The target is Ribonuclease 3 (RNase III domain) from Nitratidesulfovibrio vulgaris.

Target sequence: VDELQKTIGHRFGDMELLLTAMTHSSWANEQAVPVEHNERLEFLGDAVLELCVSEELFRRFPSAREGDLTRMRSRLVSKPSLEGVARELRLDMSLRLGKGEESQGGRERGSLLSDALEAMLGAVFLDAG

Starting antibody Fv, numbered sequentially along each chain: VH: QVQLVQSGAEVKKPGASVKVSCKAFGYTFTDSDIHWVRQAPGQGLEWVGWILILTNDTNYAQKFQGRVTMTRDTSISTAYMELSRLRSDDTAVYYCAREEMARPALDIWGQGTMVTVSS VL: DIQMTQSPSSVSASVGDRVTIACRASESIEDYLNWYQQRPGKAPQLLIYAADNLESGVPSRFSGSGSGTDFTLTINSLQPEDFATYYCQQAASDDYTFGGGTKLEIK

Backbone model:
């Protein structure tokens, strides 16, 4: 947790946001009481990522056509690209998984890592205001 | 000033692997994809695949899936292509080429690396 | 994969002639079509991108046209240094493909 905050360069004021972002539904579903998982943060984070990448492409490539910007954005925000970034940030080490998901190799599964990255971006967005 | 410089010619036996390097100069390496394109003697250009330098995502032509691996080291601005289980029809000049982000064209090419596969 | 068909496979022409090279895609690639020149023993060089945009430093005697599936490279007033092989290439899909090439011989 402390190591993850250093890696991404953000110290959370609301640590529940970070914890929720790292919580897969499989873990939440095993709890005796309702616990929030990362899917809504992923939804928000998807929009945050699209906006930020769009803004960066717009600023950096002023002569690029809209179609070229859109094409490059889709490549940059693809699930394989997000998985690559998530692994470099070691999000696998912070992810909370249910027992079944863990035993089936979920901690190394790219889709869960890319979703967690998006959820973390959603959490950073909400916490940083 | 902007250039891609490739490693030297290789002679390999069938079944071996080859790893070709491509070092970038004069531009921001992470603002690009690197493509690999090969050309057998007397033949046309054949696309092998690309690597998105920023994210390490790769895409390989179906023909090479399972035999090619593209990697990069951003600390030394270098891309690599490794081709395994070589056979005689892999004999070709292998080029790396840059695609700038948001301009889908191969605007800068390396000098090429001859890979000869012979028994 | 999107198939790229070039024609002719070779052409002989004289200095000063106008030469036209055709390229056809198996499905629409909009204007994501690039042209490359490869002189003997050299790496390819980008001539035209996005169907009709001349790369910096390329002489104005080169031009491109077309959209969708049918594209043309035109060389006006052929010069001795234009002896080369020309390739079209689609960049519409993530899997790039090249045409078979057109060898231009100057008589």
């Amino acid at each position: 947790v402390d190591e993850l905050q250093k890696t991404i360069g953000h110290r959370f004021g609301d640590m529940e946001l970070l914890l929720t972002a790292m919580t897969h539904s499989s873990w939440a579903n095993e709890q005796a009481v309702p616990v929030e998982h990362n899917e809504r943060l992923e939804f928000l984070g998807d929009a945050v990522l699209e906006l930020c990448v769009s803004e960066e492409l717009f600023r950096r490539f002023p002569s690029a056509r809209e179609g070229d910007l859109t094409r490059m954005r889709s490549r940059l925000v693809s699930k394989p690209s997000l998985e690559g970034v998530a692994r470099e940030l070691r999000l696998d080490m912070s992810l909370r998984l249910g027992k079944g998901e863990e035993s089936q190799g979920g901690r190394e599964r790219g889709s869960l890592l890319s979703d967690a990255l998006e959820a973390m971006l959603g959490a950073v967005f909400l916490d940083a205001g | 000033q902007v250039q891609l410089v490739q490693s030297g010619a290789e002679v390999k036996k069938p079944g071996a692997s080859v790893k070709v390097s491509c070092k970038a100069f004069g531009y921001t390496f992470t603002d690009s994809d690197i493509h690999w394109v090969r050309q057998a003697p007397g033949q046309g250009l054949e696309w092998v695949g690309w690597i998105l330098i920023l994210t390490n995502d790769t895409n390989y032509a179906q023909k090479f899936q399972g035999r090619v691996t593209m990697t990069r080291d951003t600390s030394i601005s270098t891309a690599y292509m490794e081709l395994s289980r070589l056979r005689s029809d892999d004999t070709a000049v292998y080029y790396c080429a840059r695609e700038e982000m948001a301009r889908p064209a191969l605007d800068i090419w390396g000098q090429g690396t001859m890979v000869t596969v012979s028994s | 994969d999107i198939q790229m068909t070039q024609s002719p496979s070779s052409v002989s022409a004289s200095v000063g002639d106008r030469v036209t090279i055709a390229c056809r895609a198996s499905e629409s690639i909009e204007d994501y079509l690039n042209w490359y020149q490869q002189r003997p023993g050299k790496a390819p060089q980008l001539l035209i991108y996005a169907a009709d945009n001349l790369e910096s430093g390329v002489p104005s005697r080169f031009s491109g046209s077309g959209s969708g599936t049918d594209f043309t490279l035109t060389i006006n007033s052929l010069q001795p240094e234009d002896f080369a092989t020309y390739y079209c290439q689609q960049a519409a899909s993530d899997d790039y493909t090249f045409g078979g090439g057109t060898k231009l011989e100057i008589k």

Every structure and binding outcome here is a computed prediction, and none has been measured.

## Step 1: Heavy-chain positions 99 and 104

Heavy-chain Glu99 to Phe and Pro104 to Asp give a variant predicted to bind far less avidly than the starting design. Originally, Glu99 forms a salt bridge with target Arg75, and Pro104 rests against target Asp68 and Arg71. The variant cannot be placed reliably on the target. Losing the bridge or bringing a negative charge near target Asp68 could each be responsible.

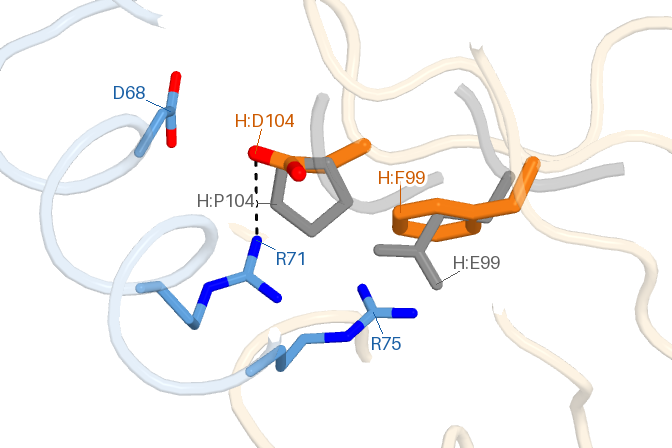
Heavy-chain Glu99 to Phe and Pro104 to Asp, with old side chains gray, new ones orange, and target Asp68, Arg71 and Arg75 blue. Dashes in these pictures mark polar contacts in a single prediction; only those that persist from model to model count as bonds in the text.

## Step 2: Heavy-chain position 33

According to the model, heavy-chain Asp33 to Leu probably boosts affinity. A salt bridge with target Arg75 gives way to glancing contact with that residue and target Met72. Among other shifts, the backbone of light-chain Ala92 gains a hydrogen bond to target Arg71. Target Arg75 has two other acidic partners, so a third may not repay the cost of shedding its water. Leu33 is kept.

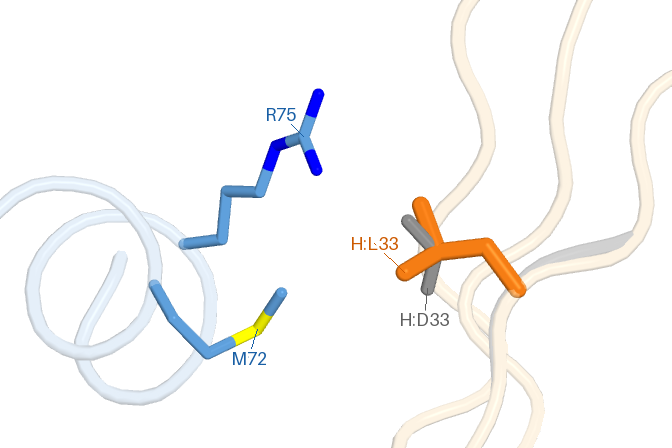
Heavy-chain Asp33 to Leu, with target Met72 and Arg75.

## Step 3: Heavy-chain position 102 and light-chain position 96

The sequence containing heavy-chain Ala102 to Leu and light-chain Tyr96 to Gln is predicted to bind more loosely than the best design so far. Ala102 touches only target Asp68, while Leu adds target Phe61, Ala64, Leu69 and Met72. Light-chain position 96 grazes target Arg75 either way. Heavy-chain Met101 and Pro104 lose contact with target Leu76 and Asp68, respectively, which may offset the new packing. Neither substitution can be blamed alone, and both are dropped.

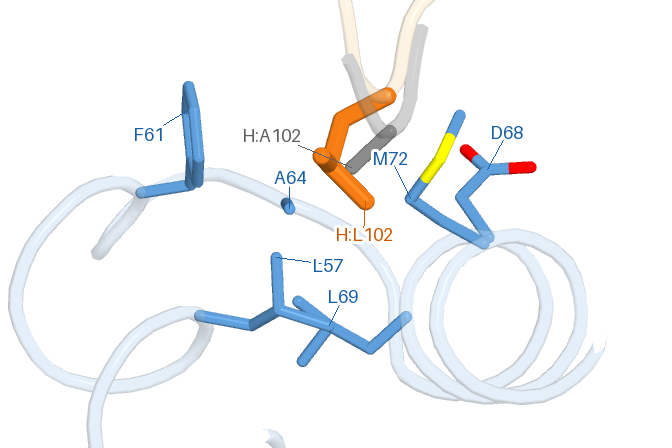
Heavy-chain Ala102 to Leu, with target Phe61, Ala64, Asp68, Leu69 and Met72.

## Step 4: Heavy-chain position 101

For heavy-chain Met101 to Trp, predicted affinity is similar to that of the best design so far. Trp keeps the contacts with target Phe61, Met72 and Leu76 and adds target Arg60. Gains and losses elsewhere, including lost packing between light-chain Tyr32 and target Arg71, may leave no net benefit. Met101 stays.

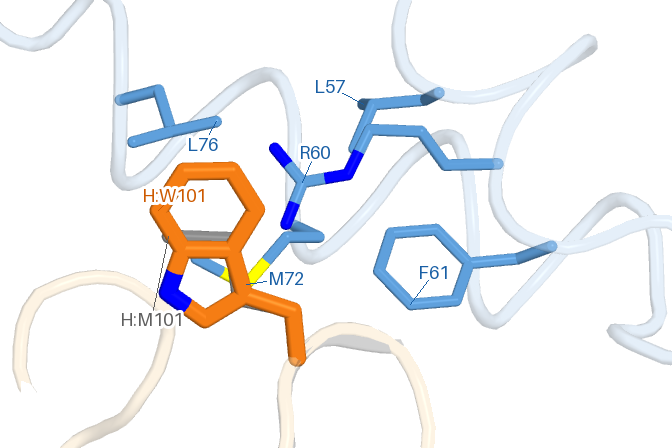
Heavy-chain Met101 to Trp, with target Leu57, Arg60, Phe61, Met72 and Leu76.

## Step 5: Heavy-chain position 101

In the model, heavy-chain Met101 to Gln probably lowers affinity. Gln still meets target Phe61 and Met72 but loses target Leu76. It is about as long as Met, which suggests that its polar amide is a poorer match for this hydrophobic patch. The substitution is dropped.

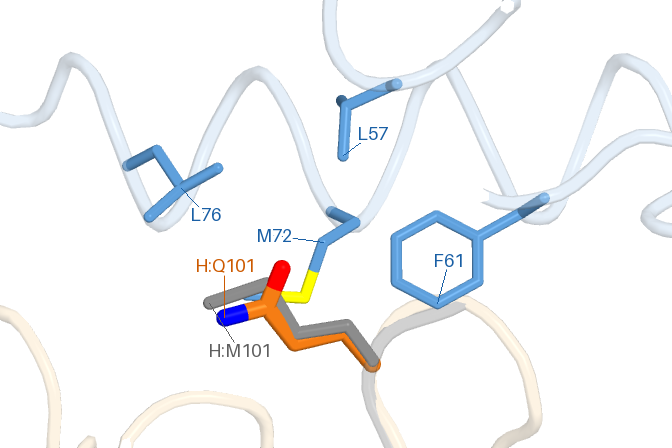
Heavy-chain Met101 to Gln, with target Leu57, Phe61, Met72 and Leu76.

## Step 6: Light-chain position 91

The sequence containing light-chain Ala91 to Ser is expected to bind about as tightly as the best design so far. Both residues hydrogen-bond to target Arg71 through the backbone, which probably explains why an added hydroxyl matters little. Ala91 stays.

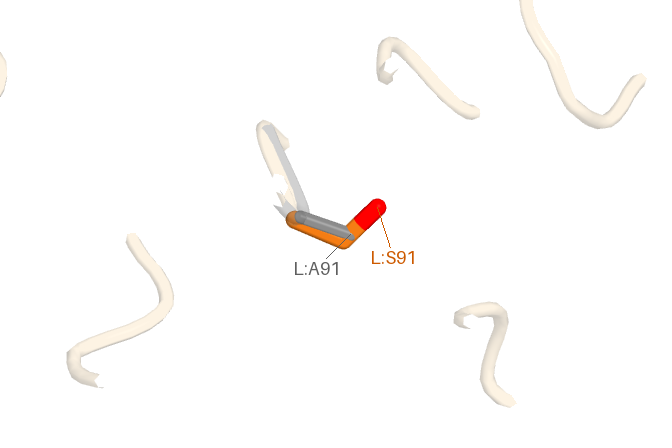
Light-chain Ala91 to Ser, with no target residue near enough to be drawn.

## Step 7: Heavy-chain position 57

The heavy-chain Asp57 to Ala variant is predicted to bind more avidly than the best design so far. Both side chains lie against target Pro80 and Ser81, and heavy-chain Pro104 loses contact with target Asp68, so the contacts do not explain the gain. Possibly Ala avoids partly burying a charge that has no salt-bridge partner on the target. Ala57 is carried forward with Leu33.

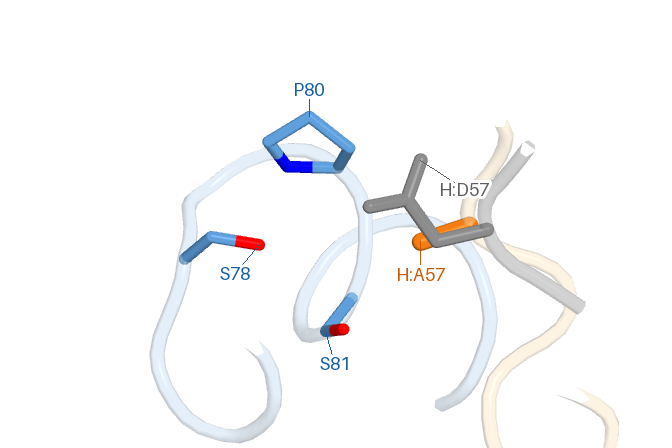
Heavy-chain Asp57 to Ala, with target Ser78, Pro80 and Ser81.

## Step 8: Light-chain position 91

Modelled again in this new background, light-chain Ala91 to Ser probably leaves affinity much the same. The backbone hydrogen bond to target Arg71 persists, while light-chain Tyr32 stops packing against that arginine at no evident cost. Ala91 again stays.

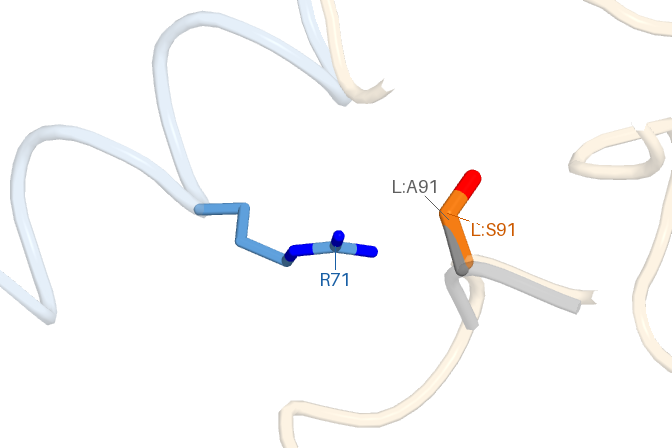
Light-chain Ala91 to Ser, with target Arg71.

## Step 9: Heavy-chain positions 101 and 102

The sequence containing heavy-chain Met101 to Trp and Ala102 to Ile is predicted to bind more tightly than the best design so far. At this stage Met101 touches target Phe61 and Met72, and Trp extends this to target Leu57, Arg60 and Leu76. Ala102 touches only target Phe61, and Ile adds target Ala64, Asp68, Leu69 and Met72.

Fuller coverage of this largely hydrophobic surface plausibly explains the gain. Trp alone makes little difference in step 4, but Ile is never tried alone, so the credit belongs to the pair. Both are kept.

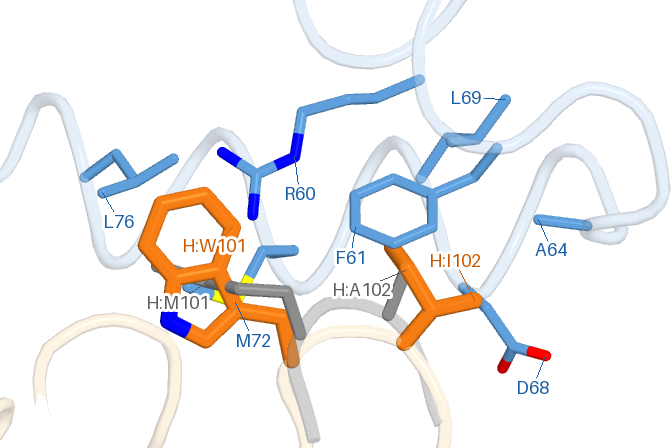
Heavy-chain Met101 to Trp and Ala102 to Ile, with target Arg60, Phe61, Ala64, Asp68, Leu69, Met72 and Leu76.

## Step 10: Heavy-chain position 99

For heavy-chain Glu99 to Asp, computed affinity is lower than that of the best design so far. The salt bridge with target Arg75 fades to marginal contact. Light-chain Tyr96 also loses a hydrogen bond to that arginine, and some packing against target Arg60 and Arg71 disappears. Asp keeps the charge but is one methylene shorter, so reach appears to matter. Glu99 stays.

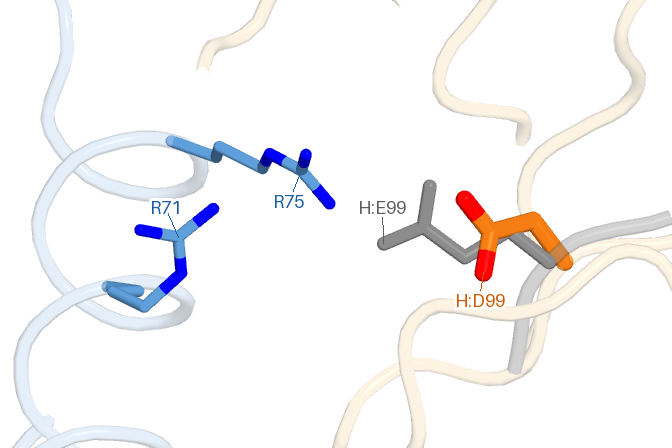
Heavy-chain Glu99 to Asp, with target Arg71 and Arg75.

## Step 11: Heavy-chain position 104

The heavy-chain Pro104 to Ile variant is expected to bind about as well as the best design so far. Either residue rests against target Arg71, although with Ile present, light-chain Tyr32 loses its packing there. The proline ring seems dispensable, but with nothing gained, Pro104 stays.

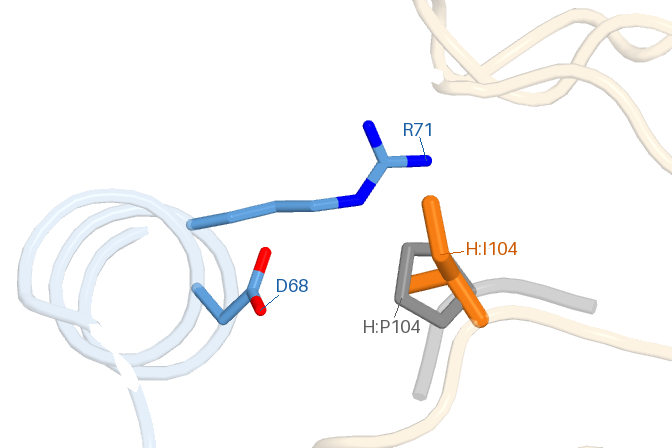
Heavy-chain Pro104 to Ile, with target Asp68 and Arg71.

## Step 12: Light-chain position 94

According to the model, light-chain Asp94 to Thr probably has little effect on affinity. Asp forms a salt bridge with target Arg75, whereas Thr makes no consistent contact with the target. This bridge appears to add little while heavy-chain Glu99 engages the same arginine. Asp94 stays.

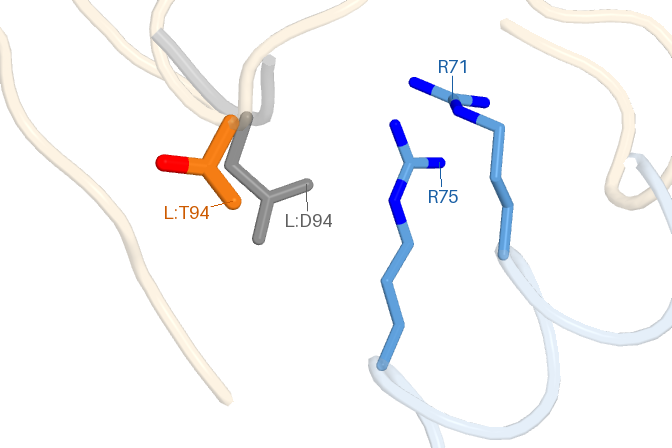
Light-chain Asp94 to Thr, with target Arg71 and Arg75.

## Step 13: Heavy-chain position 101

The sequence containing heavy-chain Trp101 to Ile is predicted to bind more loosely than the best design so far. Ile retains target Phe61 and Met72 but gives up target Leu57, Arg60 and Leu76, and heavy-chain Ile102 loses target Met72. Hydrophobicity alone seems insufficient, probably because a short, branched side chain cannot span the patch. Trp101 stays.

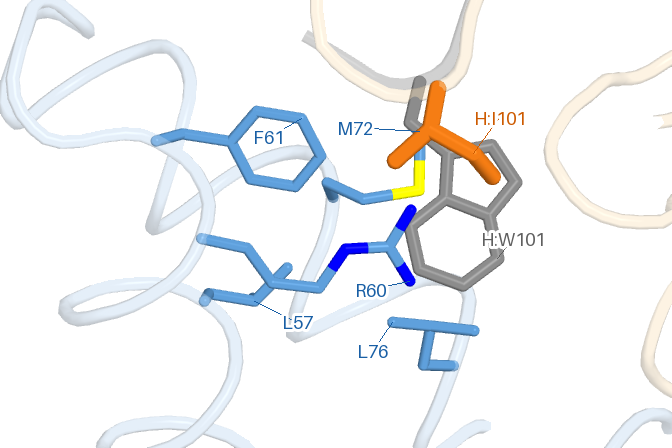
Heavy-chain Trp101 to Ile, with target Leu57, Arg60, Phe61, Met72 and Leu76.

## Step 14: Heavy-chain position 99 and light-chain position 94

For heavy-chain Glu99 to Leu with light-chain Asp94 to Tyr, predicted affinity is far lower than that of the best design so far. Both original residues form salt bridges with target Arg75, and the variant has no dependable modelled binding mode. Steps 10 and 12 point to Glu99 as the greater loss, though the bulk of Tyr or the removal of both acids may contribute. Neither substitution is kept.

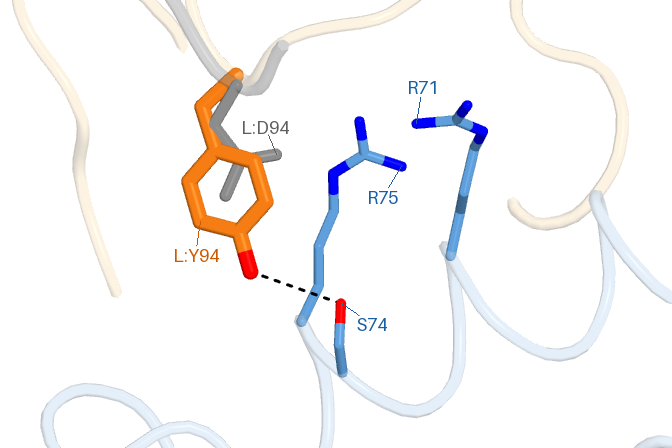
Light-chain Asp94 to Tyr, with target Arg71, Ser74 and Arg75.

## Step 15: Heavy-chain positions 52 and 104

Heavy-chain Leu52 to Phe and Pro104 to Tyr give a variant expected to bind about as well as the best design so far. Phe keeps target Arg75 and Leu76 and adds target Met72. Tyr extends packing from target Arg71 to target Asp68 and Arg75, and hydrogen-bonds to the target backbone at Asp68 and Met72. Heavy-chain Leu33 and Ile102 lose target Arg75 and Ala64, respectively, perhaps cancelling these gains. Neither substitution is kept.

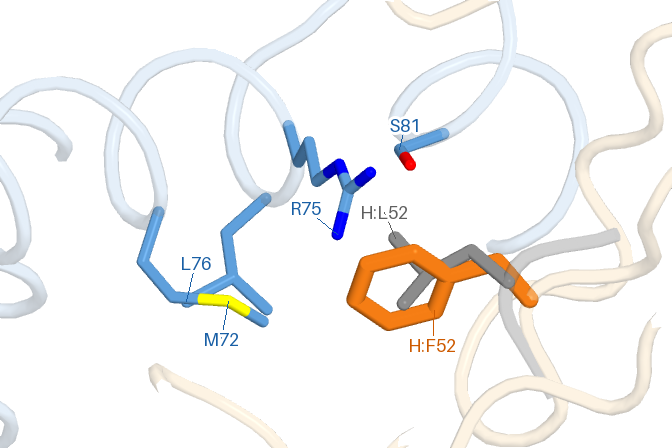
Heavy-chain Leu52 to Phe, with target Met72, Arg75, Leu76 and Ser81.

## Step 16: Heavy-chain position 52

In the model, heavy-chain Leu52 to Arg probably lowers affinity sharply. Leu sits against target Arg75 and Leu76, whereas the Arg variant yields no trustworthy complex. A positive charge is presumably unwelcome between another arginine and a nonpolar side chain. Leu52 stays.

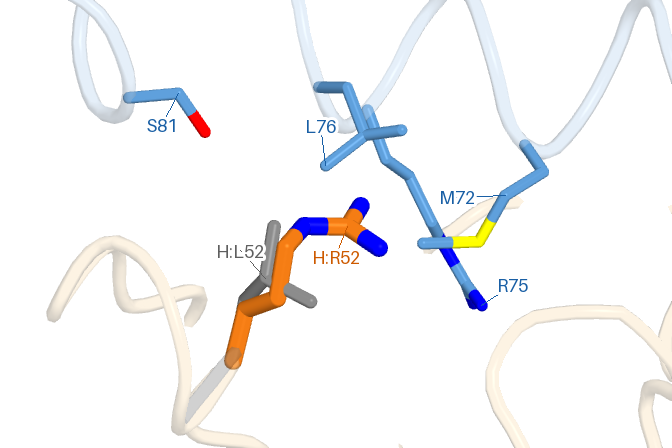
Heavy-chain Leu52 to Arg, overlaid on the earlier design's pose, with target Met72, Arg75, Leu76 and Ser81.

## The resulting design

The best design overall carries four heavy-chain substitutions: Asp33 to Leu, Asp57 to Ala, Met101 to Trp and Ala102 to Ile. It is predicted to bind far better than the starting design, and its interface is modelled with confidence.

Final sequence: VH: QVQLVQSGAEVKKPGASVKVSCKAFGYTFTDSLIHWVRQAPGQGLEWVGWILILTNATNYAQKFQGRVTMTRDTSISTAYMELSRLRSDDTAVYYCAREEWIRPALDIWGQGTMVTVSS VL: DIQMTQSPSSVSASVGDRVTIACRASESIEDYLNWYQQRPGKAPQLLIYAADNLESGVPSRFSGSGSGTDFTLTINSLQPEDFATYYCQQAASDDYTFGGGTKLEIK

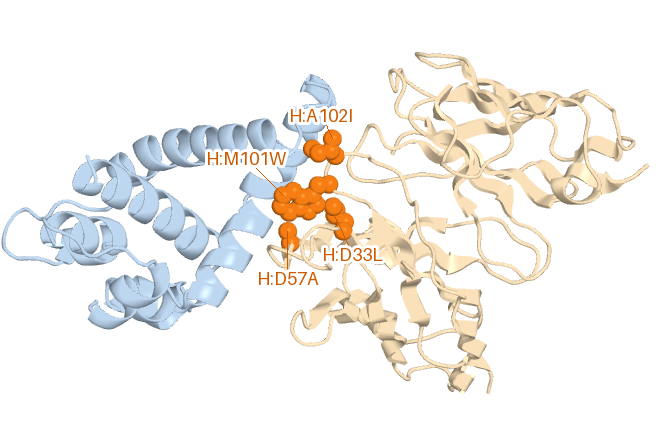
The final complex, with the target pale blue, the binder pale orange and the substituted side chains as orange spheres.

## What this target wants

The predictions favor broad nonpolar coverage around target Phe61, Met72 and Leu76, supplied by heavy-chain Trp101 and Ile102 together. They also favor an acid long enough to reach target Arg75 from heavy-chain position 99, hydrophobic residues beside that arginine at heavy-chain positions 33 and 52, and Ala over Asp at heavy-chain position 57. Salt bridges from heavy-chain Asp31, heavy-chain Arg72 and light-chain Asp31 to target Arg60, Glu88 and Arg65, respectively, are also present, though their importance is untested.

Light-chain positions 91 and 94 and heavy-chain position 104 tolerate some change, and extra contacts do not always raise predicted affinity. The predictions argue against shortening or neutralizing heavy-chain Glu99, placing polar Gln or shorter Ile at heavy-chain position 101, and introducing a positive charge at heavy-chain position 52.